# Mutating a nanobody against a flavodoxin-like protein

The target is a flavodoxin-like domain-containing protein from an Elusimicrobiota bacterium. Its site is formed mainly by the C-terminal helix, neighbouring strands and nearby loops.

Target sequence: MEQKYKNLVIYYSLTGTTKLLAEKIAEILTCDTEEIIELKERKGILGFLKSSFEAAKEKLTKIKPLQTNIEKYEHIIICSPVWAMNIPPAIRTFVKNYCQKFNSVSFFCTLGGFGNKRFFSKLESLCNKKPFTCASFTKRDIDSGKYVEKLKNISKIFV

Starting nanobody, 119 residues: QVQLVESGGGLVQPGGSLRLSCAASGSTDGIKAMGWYRQAPGEQRESVASMNRLGRTKYADSVKGRFTISRDNAKNTVALQMNSLKPEDTAVYYCHAYDLENYEADEYWGQGTQVTVSS

Modelled complex:
Amino acid sequence: MEQKYKNLVIYYSLTGTTKLLAEKIAEILTCDTEEIIELKERKGILGFLKSSFEAAKEKLTKIKPLQTNIEKYEHIIICSPVWAMNIPPAIRTFVKNYCQKFNSVSFFCTLGGFGNKRFFSKLESLCNKKPFTCASFTKRDIDSGKYVEKLKNISKIFV
Amino acid sequence: QVQLVESGGGLVQPGGSLRLSCAASGSTDGIKAMGWYRQAPGEQRESVASMNRLGRTKYADSVKGRFTISRDNAKNTVALQMNSLKPEDTAVYYCHAYDLENYEADEYWGQGTQVTVSS
Repeated sequence: MEQKYKNLVIYYSLTGTTKLLAEKIAEILTCDTEEIIELKERKGILGFLKSSFEAAKEKLTKIKPLQTNIEKYEHIIICSPVWAMNIPPAIRTFVKNYCQKFNSVSFFCTLGGFGNKRFFSKLESLCNKKPFTCASFTKRDIDSGKYVEKLKNISKIFV
Repeated sequence: QVQLVESGGGLVQPGGSLRLSCAASGSTDGIKAMGWYRQAPGEQRESVASMNRLGRTKYADSVKGRFTISRDNAKNTVALQMNSLKPEDTAVYYCHAYDLENYEADEYWGQGTQVTVSS
């Protein structure tokens, strides 16, 4: 199998923190990535509160159709922020629309402090697939650069 | 802690075959890959074959087409089928497990089993 079809990183990012993580994962694994594009804006304090509420209530949203043919990829790496200890609407919508096309899956998340265990549990149930691995990174890990060494260690299991 | 128990080494004539087996026990939930390394006298330990839990395999160029790594359905057990053995395959073969917990990689090794290919 060609190297480029071994892994695909699919991510959603509102503030850019998750995008940094996703792009670094794709760089280290030398694989394709695609951003999930939500068709609504989430700005300011009201945007934050609505985002937390919608994640907690397990809401769906509108997203642009993916340009990548997911079925070509052996392994899907879902990279997401954690909102209200739960799945952001864009990620929930992506999984609902595409999970039948996943061959295997791993979960990576970004968070402020906690909630990763519940997030992973929710995402596993939504995918109806046990992930190959789960990894979480705090905003502090990413801002400090410490996440790069952690990613290099994790990447060894994907070869 | 993970314990690795390998078996199947021995003496064989060139062109012969051996099958190595390795079982992991203990705290195995974090094991993401298992495989085999070998070390000949005076040489560095080198990777021979590995398989991760996704089923992806990697082989040293010197053994491709002759060695096959496989996984028992019981998980955490791997075997190495070694066919068309050559004198240069003579080495101590070590089972290896790659464990990943809390972003820290740990490697575990078996005690080794001698494989000798001699006419």

All structures and binding effects here are predictions from computer-generated interfaces, not measurements. Numbering is sequential along each chain and follows no antibody scheme.

At the start, the binder's CDR1 touches target F132 and I157. CDR2 stretches from these residues to target K6, N7, E74 and H75, while CDR3 lies against the C-terminal helix and the strand bearing target A135.

## CDR3 and CDR2 along the target's strands

Is Y103Q harmful or helpful to predicted binding? Helpful, apparently, and the variant becomes the running best. In CDR3, tyrosine rests against target A135 and K150. Glutamine keeps both contacts and adds hydrogen bonds to K150 and to the backbone and side chain of target S136. Its flexible amide, both donor and acceptor, probably satisfies polar groups that the tyrosine leaves unused.

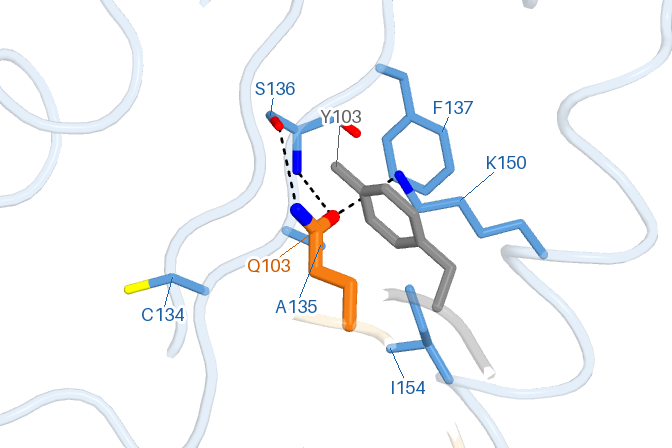
Y103Q is shown with the old side chain in gray, the new one in orange and target residues, including A135, S136 and K150, in blue. Here and below, any dashes link polar atoms that lie close in one sampled model; the discussion ignores those that don't recur across predictions.

Is L54M likely to strengthen binding? No, it is predicted to be about neutral, so leucine stays. Either side chain at this CDR2 position lies against target H75 and F132, suggesting some freedom in hydrophobic shape. Binder N52 gains a contact with target V159, without evident benefit.

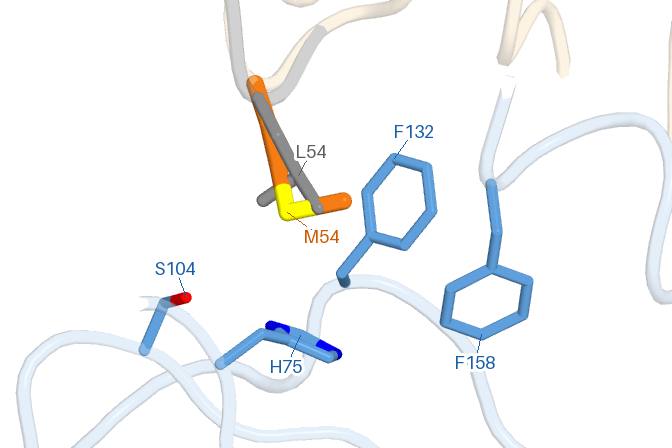
L54M is shown beside target H75, S104, F132 and F158.

## Around the C-terminal helix

Should the variant with R56Y and Y98F be expected to bind worse than the running best? Yes, far worse, and both mutations are dropped. In CDR2, R56 forms a salt bridge with target E74 and hydrogen bonds to N7 and the backbones of K6 and F158. In CDR3, Y98 bonds to the backbone of target N153 and leans on K156 and I157. The mutations remove a charge and a hydroxyl, but the variant cannot be placed reliably, and this trial alone cannot divide the blame.

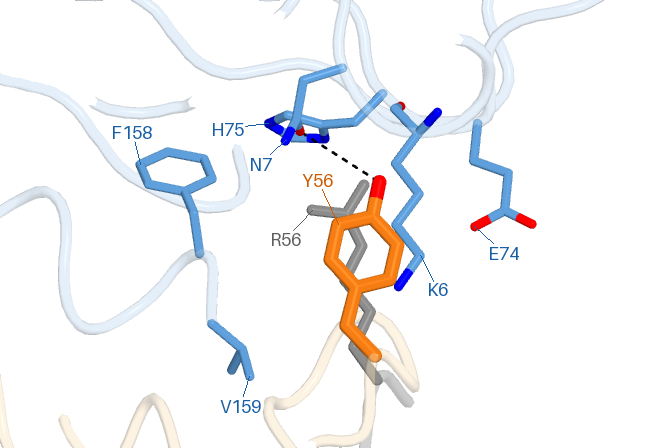
R56Y is shown among target K6, N7, E74 and F158.

Does N52S compromise binding? Yes, predicted binding weakens, and asparagine stays. This CDR2 asparagine hydrogen-bonds to the backbone of target I157, near the end of the helix, whereas serine only grazes that residue. Serine is probably too short to make the bond.

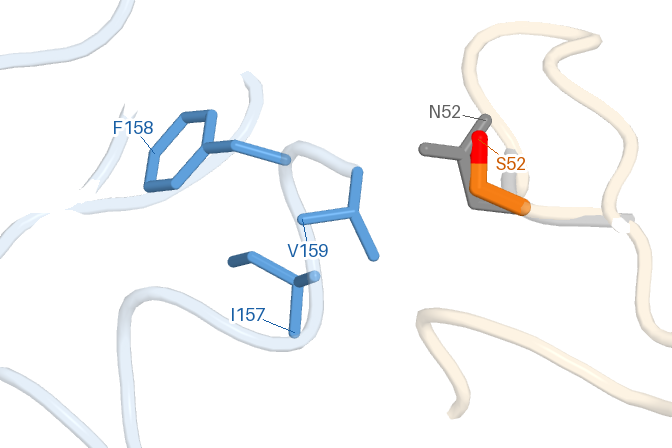
N52S is shown beside target I157, F158 and V159.

Does Q103D harm or help predicted binding? Neither, apparently, so glutamine remains. Aspartate keeps a hydrogen bond to target S136 and forms a salt bridge with K150, but loses the S136 backbone bond and the packing against A135. The new charge pair may roughly repay those losses.

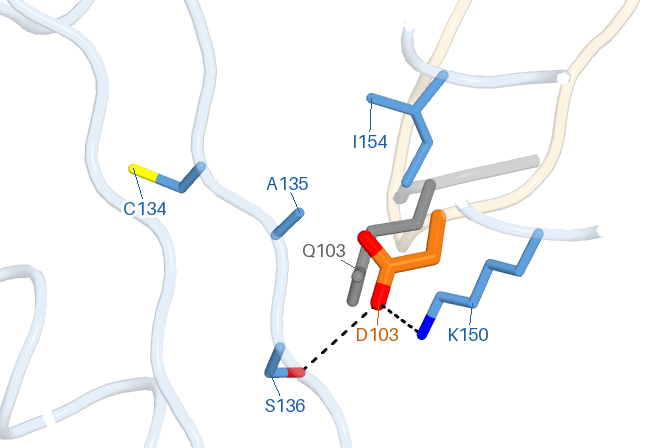
Q103D is shown with target A135, S136 and K150.

## CDR2 and the target's loops

Are N52I and R56E together likely to strengthen binding? No, they are predicted to weaken it greatly, and neither is kept. No trustworthy pose emerges, so any explanation rests on the old contacts. Isoleucine has no polar group to replace the bond to target I157, and glutamate would put a negative charge near target E74. Either or both could be responsible.

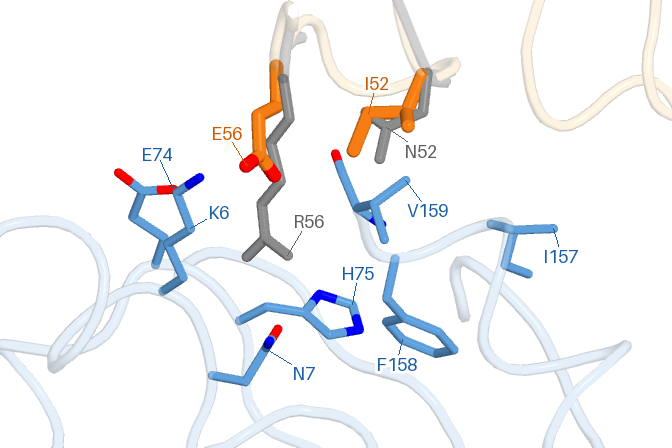
N52I and R56E are laid onto the earlier design's pose, near target K6, N7, E74 and I157.

Should the L54P variant bind worse than the running best? Yes, far worse in the prediction, and it is discarded. Leucine covers target H75 and F132, while the proline variant has no dependable placement. Proline restricts the backbone and lacks an amide hydrogen, so it may distort CDR2 as well as give up that packing.

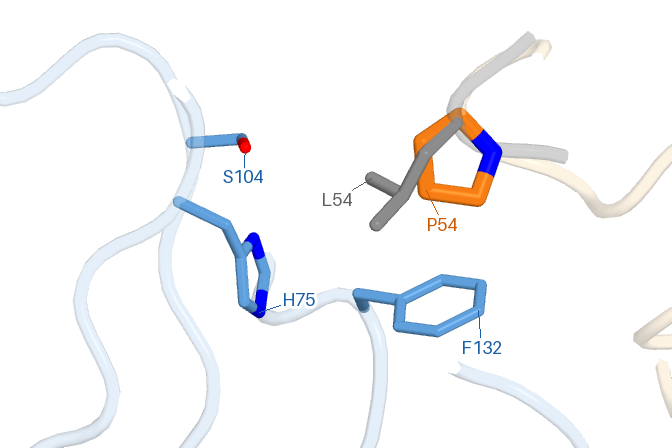
L54P is laid onto the earlier design's pose, beside target H75, S104 and F132.

Does R56Y alone compromise binding? Yes, predicted binding suffers severely, and arginine stays. The binder's position is uncertain even with its Y98 intact, so R56Y is enough to cause a large loss. Tyrosine presumably cannot replace the arginine's salt bridge to target E74 and its surrounding hydrogen bonds.

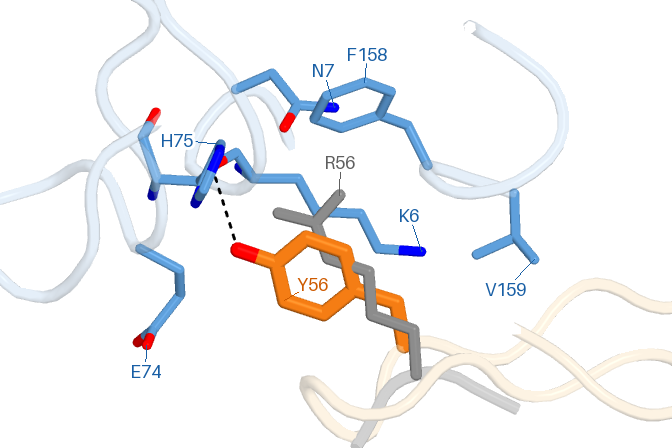
R56Y is shown with target K6, N7, E74, H75, F158 and V159.

Is R56W with A105V harmful or helpful to predicted binding? Helpful, apparently, and both enter the running best. Tryptophan gives up the arginine's polar network but lies against target K6, N7, H75 and F158 and hydrogen-bonds to E74. Its broad indole, with a ring NH, may fit where tyrosine does not.

In CDR3, A105 has no consistent target contact, whereas valine reaches target N153 and I154 on the helix. Binder N52 also gains contacts with target F132 and V159, while binder Y98 loses its bond to N153 and binder L100 its packing against I157. Neither mutation is tested alone, so the credit belongs to the pair.

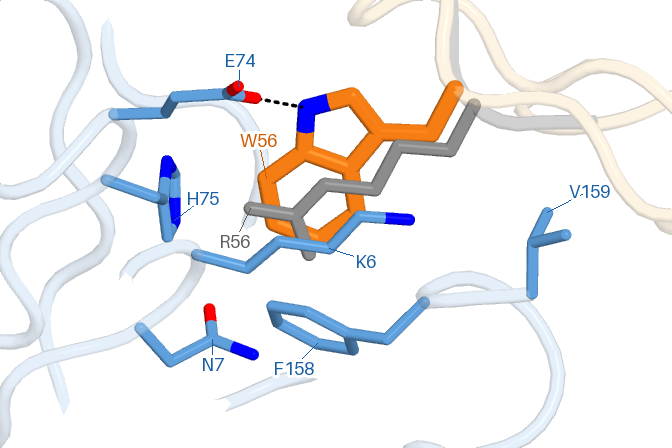
R56W is shown among target K6, N7, E74, H75 and F158.

## The surface around target F132 and I157

Are A33P and S50P likely to strengthen binding? No, they are predicted to weaken it, and both are left behind. In CDR1, P33 meets target I157, where alanine makes no lasting contact, and binder L100 regains its I157 contact. Position 50 in CDR2 only brushes target V159 with either residue. These contacts do not explain the loss, though backbone strain from either proline might.

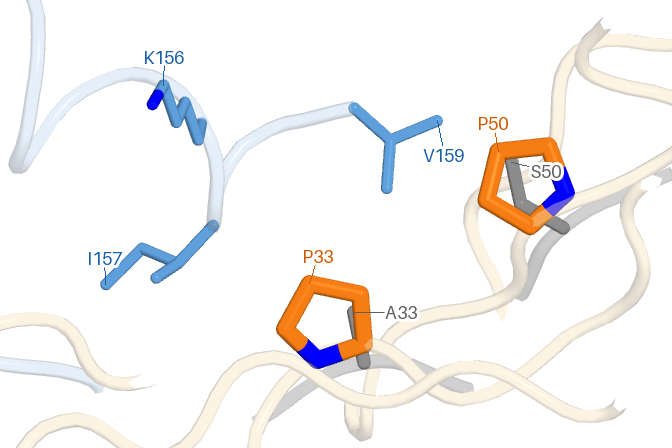
A33P and S50P are shown near target K156, I157 and V159.

Should the variant with L54F and L100Q be expected to bind worse than the running best? No, about the same, and the running best stands. Phenylalanine keeps the contacts with target H75 and F132 and adds target S104. In CDR3, glutamine hydrogen-bonds to target T133, which leucine hardly reaches. Elsewhere, binder N52 trades its F132 contact for a bond to the backbone of target F158, and binder W56 and V105 gain packing against E74 and I157, respectively. Extra contacts thus need not improve a prediction.

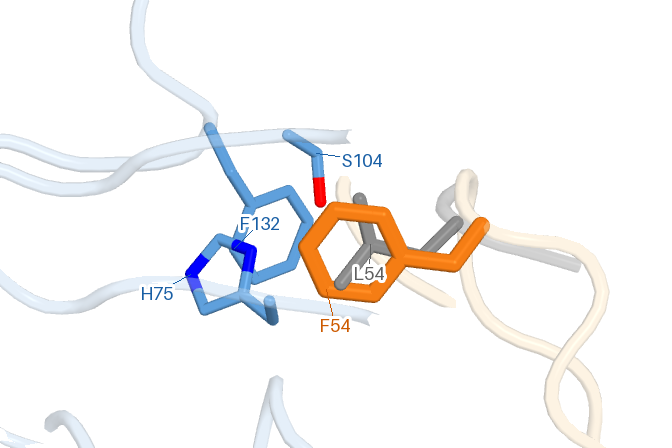
L54F is shown beside target H75, S104 and F132.

Do K32S and W56D compromise binding? Yes, the predicted loss is large, and neither is retained. In CDR1, K32 bonds to the backbone of target F132 and lies along F132 and I157, a span that serine probably cannot cover. Aspartate would remove the indole's packing and bring a negative charge toward target E74. With two mutations and no reliable pose, both explanations remain inferences.

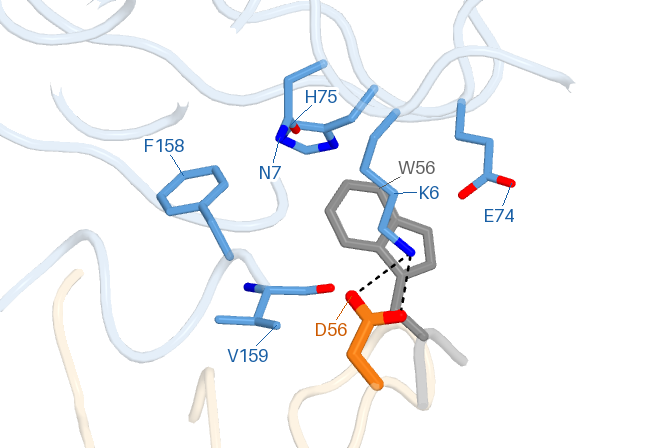
W56D is shown with target K6, N7, E74, H75 and F158.

Does R53T harm or help predicted binding? It helps, apparently, and joins the running best. This CDR2 arginine rests on target F132, which threonine scarcely touches, and binder V105 gains a contact with target I157. A smaller side chain may let the binder settle against the helix, although the local contacts alone do not explain the gain.

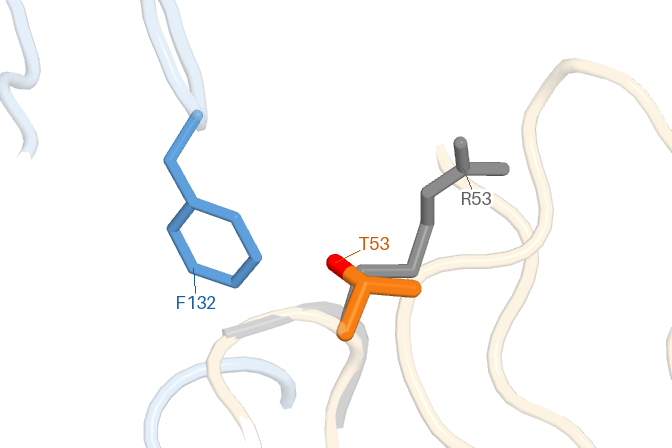
R53T is shown next to target F132.

## The rim near target V159 and N153

Is S50F likely to strengthen binding? No, it is predicted to weaken it, so serine stays. Despite its size, phenylalanine only skims target V159, as serine does, while binder Q103 gains packing against target S136. The contacts offer no clear cause, but the ring may crowd the binder's own structure.

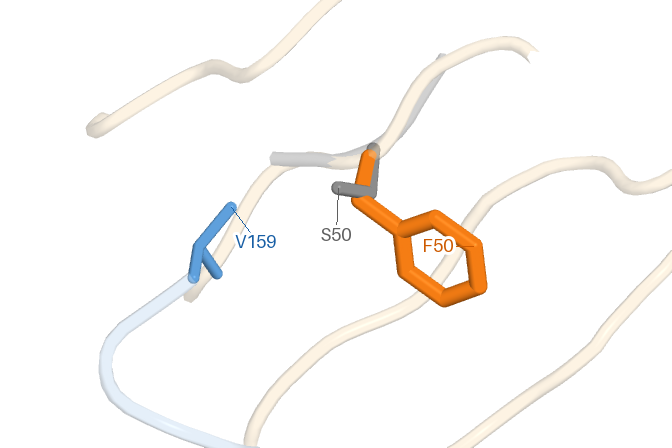
S50F is shown next to target V159.

Should the variant with K58S and E104N be expected to bind worse than the running best? No, about the same, and neither mutation is adopted. K58S in CDR2 removes a glancing contact with target V159, and binder position 104 in CDR3 stays at the fringe of target N153. Neither charge appears to contribute much, though opposing effects could cancel.

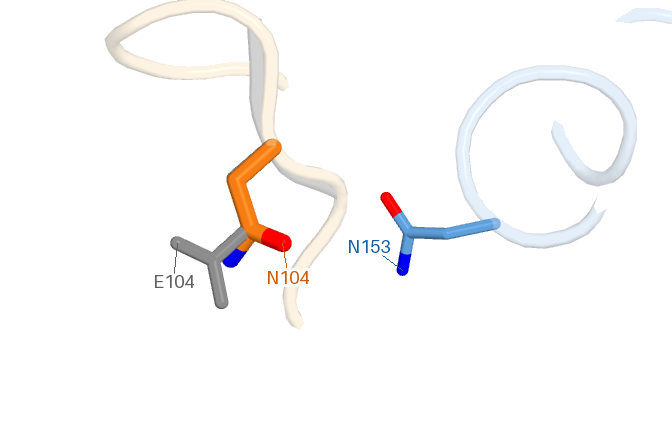
E104N is shown next to target N153.

## The whole interface

The best design overall carries R53T, R56W, Y103Q and A105V. It is predicted to bind far better than the starting nanobody, and its interface is modelled with confidence.

Final sequence: QVQLVESGGGLVQPGGSLRLSCAASGSTDGIKAMGWYRQAPGEQRESVASMNTLGWTKYADSVKGRFTISRDNAKNTVALQMNSLKPEDTAVYYCHAYDLENQEVDEYWGQGTQVTVSS

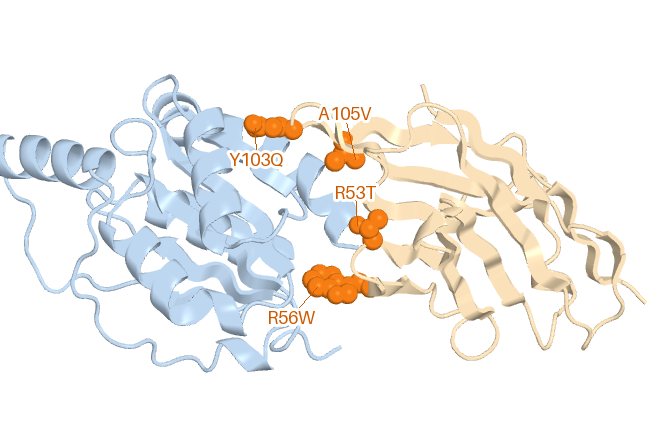
The final complex is shown with the target in pale blue, the binder in pale orange and the side chains that differ from the start as orange spheres.

In CDR3, the predictions favor a polar side chain at 103 that engages target S136 and K150, with glutamine and aspartate about equal. They favor valine at 105 against the helix together with tryptophan at CDR2 position 56, which combines broad packing with a hydrogen bond to target E74.

Around target F132 and I157, they favor asparagine at binder position 52 for its bond to the target backbone, a hydrophobic residue such as leucine or methionine at 54, and threonine over arginine at 53. Binder K32, Y98 and L100 complete the modelled interface, though none is tested alone.

The predictions argue against tyrosine at 56, serine at 52, proline at 54 and phenylalanine at 50. Acidic residues at 56, isoleucine at 52, serine at 32 and prolines at 33 and 50 also look best avoided, though that evidence comes only from paired mutations.